The target was the molybdopterin synthase sulfur carrier subunit from Pirellula sp. SH-Sr6A.

Target sequence: MRILLFGGAREAADATTVEVELQLPVTIAQIAESLGAQVPGLKSYLASSRFAVNHEIVDSQFLITPDLPNLEVALIPPVSGG

Starting minibinder: MEVEVEERDGVRRYRIRGEVAPGVIATAEAEVRLRTGEISMHNVRYSAPASPVYFRRLIVKFFFAEREVERRRAQ

Here is the predicted structure of the unmutated complex.
Amino acid sequence: MRILLFGGAREAADATTVEVELQLPVTIAQIAESLGAQVPGLKSYLASSRFAVNHEIVDSQFLITPDLPNLEVALIPPVSGG
Amino acid sequence: MEVEVEERDGVRRYRIRGEVAPGVIATAEAEVRLRTGEISMHNVRYSAPASPVYFRRLIVKFFFAEREVERRRAQ
């Protein structure tokens, strides 16, 4: 599973994406845990960031299943405003 | 989504316009400090009363637009 990175998370991971091996189905919470274990520099960013799945912000209980077409998972940093 | 981008002195500025809900258009300006990755958004307007849902969708649309700009520069 490929996780898209933005903002300061790119600097922390020294990459624009991170590959995480997970067997579906998985929750966002499980993805966050694996990502933080694999890339410890992202742990602080994970606490302040949210995930988007196929361009929609989701919560930690959101379940990713194998039947989701064209899966895109992104770690979205905080943005001031709004 | 319509995106205009300018880059000067280590700051990339975006002017964005897009639909965040059926019939609801958002416009905004965003700035990315390229040295630090710091991101701010300003002048956010909606064609309907503001909502956190609209802002969340606008943020996601912004980041995917920003990713496309980065992909083009990397090629």

Nothing here was measured: structures and binding outcomes alike were computational predictions.

Round 1 applied I39->E/F64->Y to the starting design, which served as the first reference. I39, on the binder's fourth strand, lay against target V79, while F64, on its helix, touched target L4, H55 and A74. Against the reference, the variant roughly tied on predicted affinity, so it was set aside. E39 formed a hydrogen bond involving the backbone with target S80. Y64 kept L4 and H55, reached F6 and hydrogen-bonded to E72, and binder E70 paired with target R10. New polar bonds must repay the cost of shedding water, which may explain the lack of a net gain.

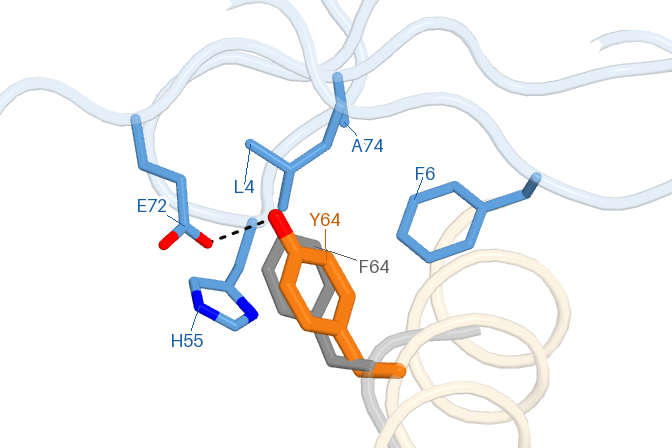
F64->Y beside target L4, F6, H55, E72 and A74, with the old side chain gray, the new one orange and target residues blue. These views use one predicted model apiece and draw its polar contacts as dashes; the text goes by what most predictions agree on, which may be fewer bonds.

Round 2 made the single edit F63->L in the binder's helix, where the phenylalanine sat among target F6, I76, P77 and V79. My read was a probable gain in predicted affinity, and the variant became the reference. Leucine kept F6, I76 and P77 but gave up V79. Elsewhere, binder G37 made a backbone hydrogen bond with target G8, and binder R67 bonded to the backbone of target L5, though it also neared the like-charged R10. The smaller side chain plausibly let the binder settle closer while still covering this hydrophobic patch.

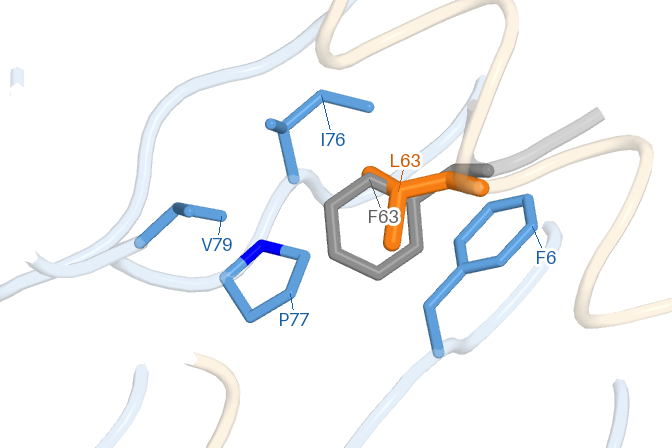
F63->L among target F6, I76, P77 and V79.

Round 3 tried S51->E/F55->R. Neither S51, in a binder loop, nor F55, in the helix, had any lasting contact with the target. One would have expected this variant to bind more tightly than the reference, and both edits were carried forward. E51 remained out of contact, but R55 hydrogen-bonded to the backbone of target V79. Arginine is long and rich in hydrogen-bond donors, which suits the exposed carbonyls of the target's C-terminal tail. That made R55 the likelier contributor, although the two edits were not separated.

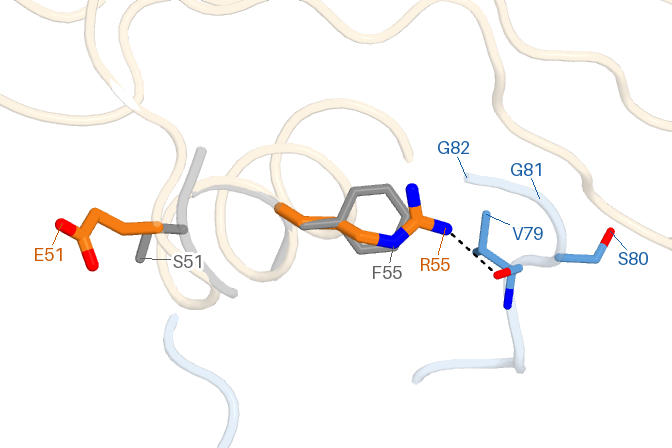
F55->R and S51->E, shown with target V79, S80, G81 and G82.

Round 4 combined two helix edits, R56->E/I59->V. The old arginine rested on target I57, and the old isoleucine on target V79. The modelled grip on the target neither tightened nor loosened appreciably, and the reference stayed. Both contacts survived, and E56 added a salt bridge to target R50. However, binder R57 lost its salt bridge with target E56, and binder R67 lost its bonds to the backbone of target L5 and T16. The gains and losses seemed to cancel.

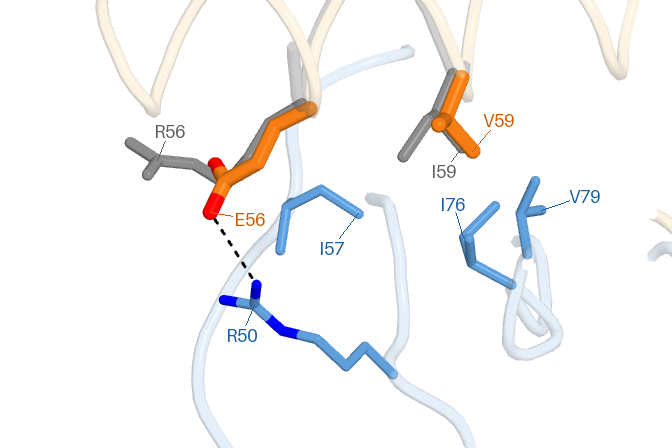
R56->E and I59->V near target R50, I57, I76 and V79.

Round 5 tested V53->I/R56->L, also in the helix. V53 had no persistent partner, and R56 touched target I57. With these edits in place, the binder was predicted to hold the target more loosely, so they were dropped. I53 made no contact, and L56 lay against target R50 instead of I57. The salt bridges from binder R57 to target E56 and from binder E66 to target R10 disappeared. A purely hydrocarbon side chain may have been a poor neighbor for the charged R50, but this round alone could not assign the loss to either edit.

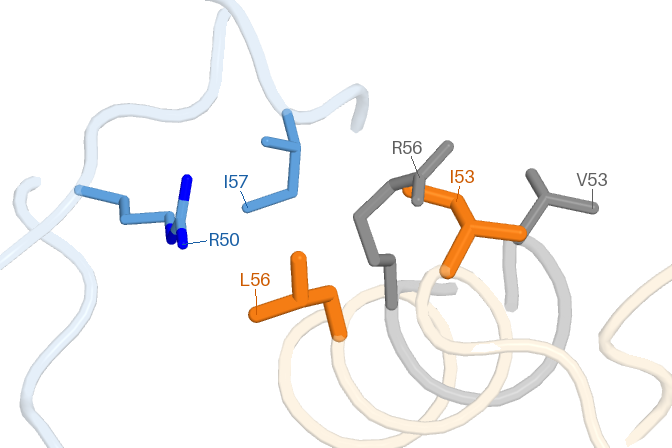
R56->L and V53->I, shown with target R50 and I57.

Round 6 changed the binder's fourth strand with G37->N/I39->N. G37 only grazed target G7 and G8, whereas I39 touched target V79 and made backbone hydrogen bonds with S80. Against the reference, the variant lost heavily on predicted affinity and was discarded. It could not be placed reliably on the target, so there were no new contacts to interpret. Asparagine favors strands much less than isoleucine does, and introducing it twice may have unsettled the edge that paired with the target's tail.

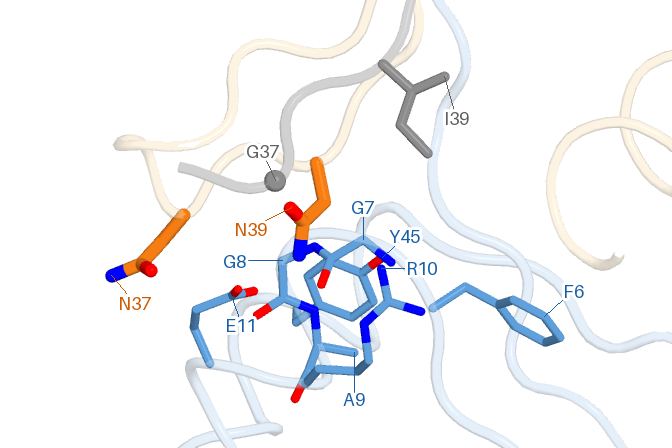
I39->N and G37->N, overlaid on the reference pose, near target F6, G7, G8, R10 and E11.

Round 7 introduced T36->K/R55->N. T36, in a binder loop, brushed target G8 and E11, and R55 bonded to the backbone of target V79. I read this one as a probable large loss in predicted affinity, and the reference was kept. No dependable bound arrangement emerged. Asparagine was perhaps too short to reach the tail, and lysine may have brought positive charge near target R10. Yet earlier designs had docked without the R55 bond, so its loss alone seemed an incomplete explanation.

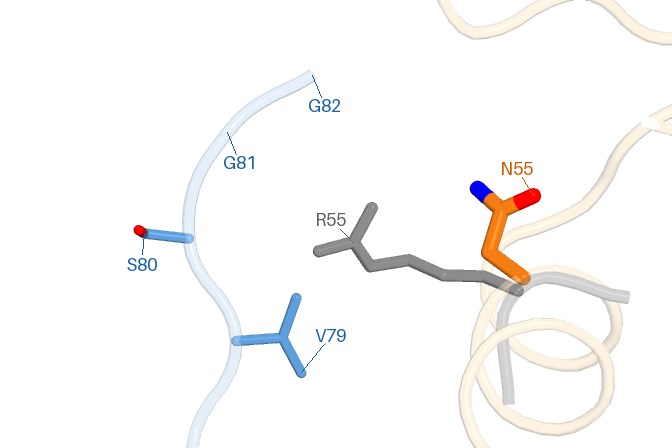
R55->N beside target V79, S80, G81 and G82.

Round 8 made the edit L63->I, replacing the helix leucine that nestled against target F6, I76 and P77. The variant was expected to bind far more weakly than the reference and was not retained. Isoleucine still touched F6 and P77 but missed I76, and binder R67 lost its bonds to the backbone of target L5 and T16. Leucine and isoleucine have identical formulas, but isoleucine branches right beside the backbone. Both phenylalanine and leucine had reached I76, which suggested that shape mattered here as well as hydrophobicity.

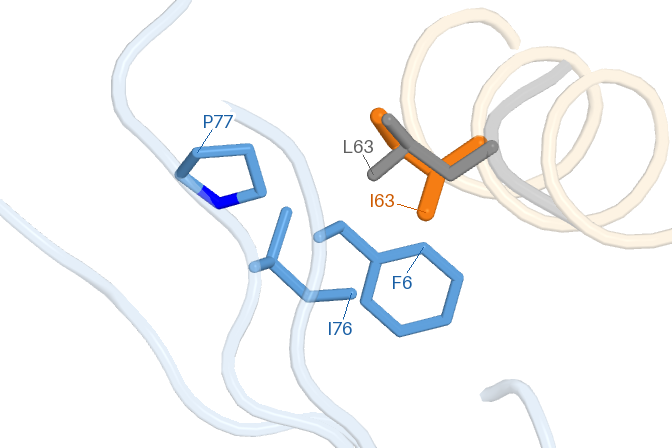
L63->I against target F6, I76 and P77.

Round 9 tried E66->P at a helix position whose glutamate formed a salt bridge with target R10. The computed grip loosened sharply, leaving the reference unchanged. P66 had no steady contact, and neighboring binder R67 let go of target L4, F6 and the backbone of L5. Proline carries no charge and lacks the amide hydrogen that a helix needs. The edit therefore probably removed an ion pair and distorted the adjoining turn at once.

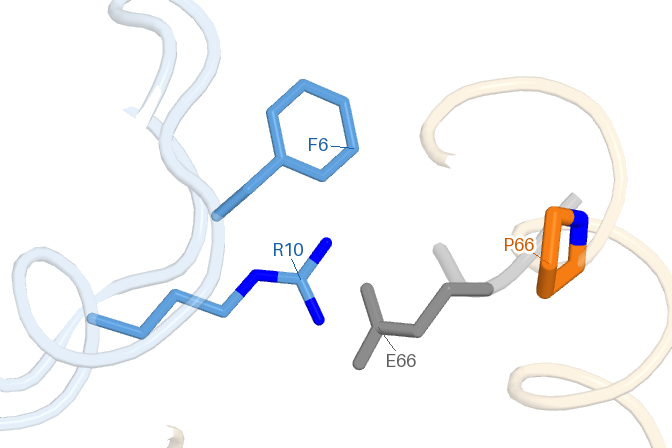
E66->P near target F6 and R10.

Round 10 tested V53->I by itself, at a helix position that had no regular contact with the target. Once the edit was made, the binder was predicted to bind about as before, and valine was kept. Isoleucine did not engage the target either. This served as a control for round 5: with V53->I neutral alone, R56->L became the likely source of that earlier loss.

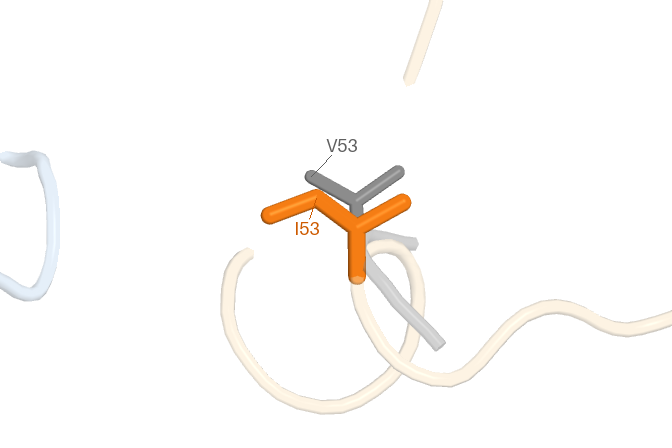
V53->I, with no target residue near enough to be drawn.

Round 11 paired G37->R/R56->N. On the strand, G37 made only glancing contact with target G7 and G8, and on the helix, R56 leaned on target I57. Against the reference, this variant won on predicted affinity and took its place. R37 lay along target G7, G8 and E11 and formed a salt bridge with E11, despite the nearby positive charge of R10. N56 kept I57 and hydrogen-bonded to target R50. Binder I39 also reached target P77, and binder R55 extended its bonding to the backbone of S80 and G81. Each new side chain had found a complementary polar partner, so either or both could have helped.

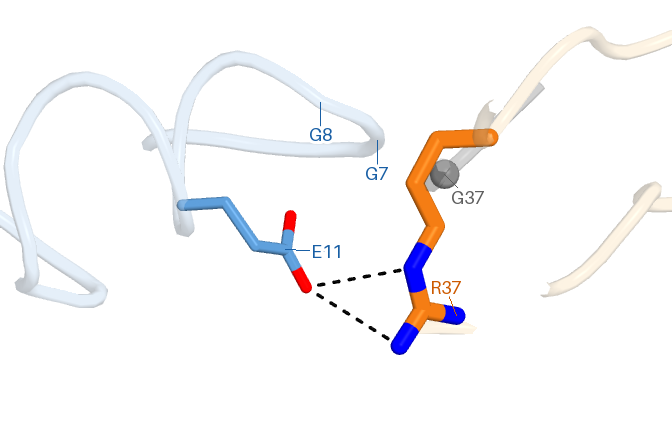
G37->R alongside target G7, G8 and E11.

Round 12 applied E66->R/E70->D to the helix. Both glutamates faced target R10, with E66 forming a salt bridge and E70 lying against it. My reading was a probable steep drop in predicted affinity, and neither edit was kept. Neither new residue held a contact, while binder R37 slipped off target G7 and binder R67 off L4. Reversing the charge at 66 presumably turned attraction to R10 into repulsion, and aspartate at 70 may have been too short to compensate.

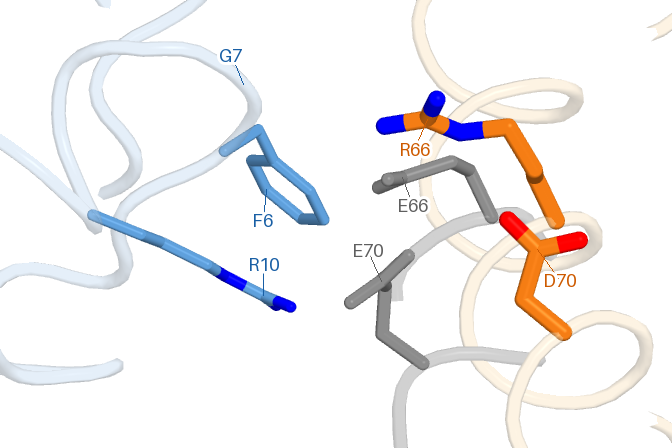
E66->R and E70->D near target F6, G7 and R10.

Round 13 tried M41->F/N56->R. Strand residue M41 paired backbone to backbone with target S80, and helix residue N56 bonded to target R50 while touching I57. One would have expected about the same binding as the reference, which therefore stood. F41 kept the S80 pairing, touched V79 and added a backbone bond to G82, a target residue that binder N43 and V44 also reached. R56 kept I57 but lacked the bond to R50, and binder E70 left target R10. The longer pairing may have offset those losses, or the tip of the tail may simply have offered little.

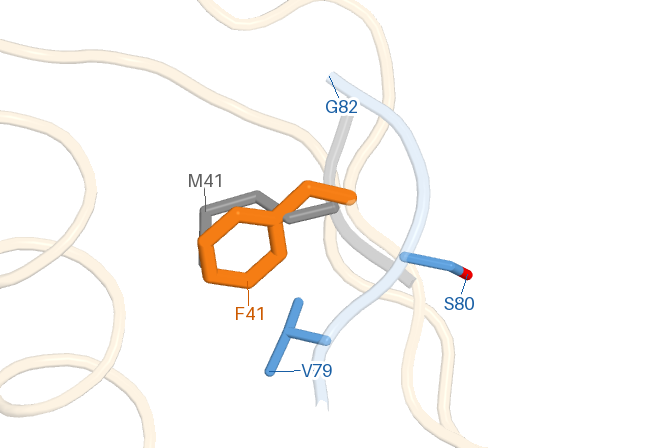
M41->F beside target V79, S80 and G82.

Round 14 made the helix edits N56->Y/F64->I. N56 engaged target R50 and I57, and F64 by now spanned target L4, F6, H55 and E72. The predicted grip slackened greatly, and the variant was rejected. Y56 preserved the R50 hydrogen bond and the I57 contact, but I64 reached only F6 and H55, and binder R67 also lost L4. Suspicion fell on removing the broad aromatic ring, since tyrosine at 64 had appeared tolerable in round 1. The added bulk at 56 could not be ruled out, however.

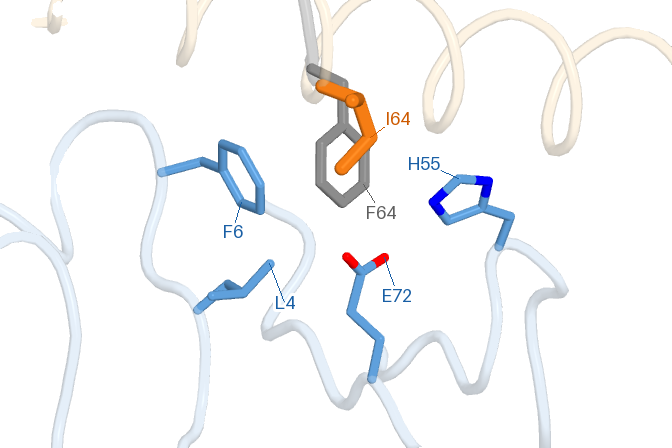
F64->I among target L4, F6, H55 and E72.

Round 15 introduced R37->F/E66->V. Strand residue R37 lay along target G7 and G8 and paired with E11, and helix residue E66 paired with target R10. After these substitutions, the binder was expected to bind more loosely, so the reference was retained. F37 covered G7, G8 and E11 without a salt bridge, and V66 touched nothing consistently. Binder E70 took over the pairing with R10, apparently without making up the deficit. Hydrophobic side chains seemed poor substitutes for charged ones at this part of the target.

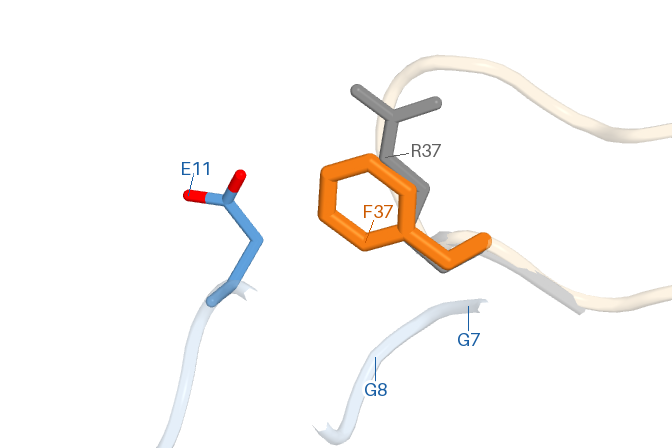
R37->F alongside target G7, G8 and E11.

Round 16 made the strand edit S40->N, where serine only skimmed target V79 and S80. Against the reference, the variant was about level on predicted affinity and was not adopted. N40 hydrogen-bonded to target S80, while binder R55 lost its bond to the backbone of V79. One bond to the tail had apparently been traded for another.

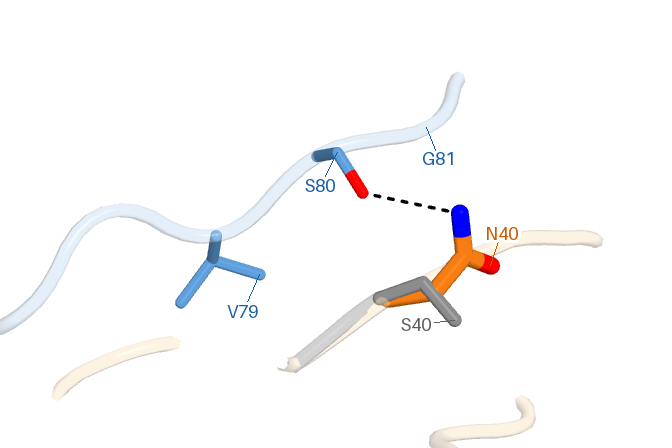
S40->N beside target V79, S80 and G81.

The best design overall was the round 11 variant, which carried G37->R/S51->E/F55->R/R56->N/F63->L and was predicted to bind far better than the starting design, with a confidently modelled interface.

Final minibinder: MEVEVEERDGVRRYRIRGEVAPGVIATAEAEVRLRTREISMHNVRYSAPAEPVYRNRLIVKFLFAEREVERRRAQ

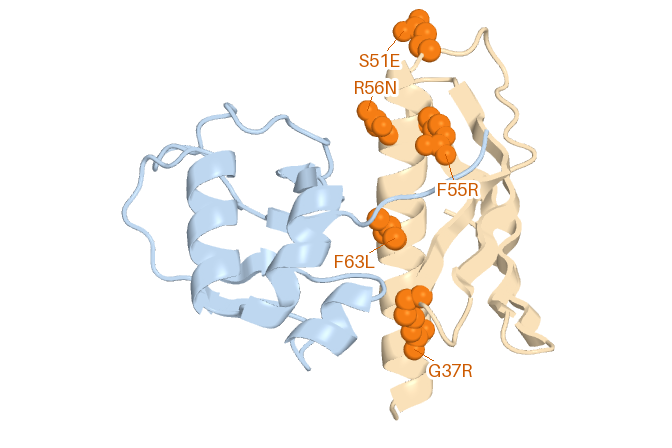
The final complex, with the target pale blue, the binder pale orange and the side chains that differ from the start as orange spheres.

For this target, the predictions favored a hydrophobic center of the right shape: leucine at binder position 63 against target F6, I76 and P77, and an aromatic ring at 64 across target L4, F6 and H55. Binder I59 and V60 flanked this center, and binder R67 bonded to the backbone of target L5 and T16. The target's tail was held by backbone pairing from binder I39 and M41 to S80, and by a long hydrogen-bond donor, arginine, at binder position 55.

Around the rim, the predictions favored complementary polar groups: binder R37 for target E11, binder E66 for target R10, and binder R57 for target E56. Binder position 56, near target R50, appeared to accept asparagine, arginine or glutamate. The changes to avoid were isoleucine at 63, proline at 66 and probably leucine at 56. Isoleucine at 64, other replacements of E66 and the double asparagine at 37 and 39 also fared badly, as did T36->K/R55->N, though each came from a combined edit. Extra hydrogen bonds to the tail did not by themselves guarantee tighter predicted binding.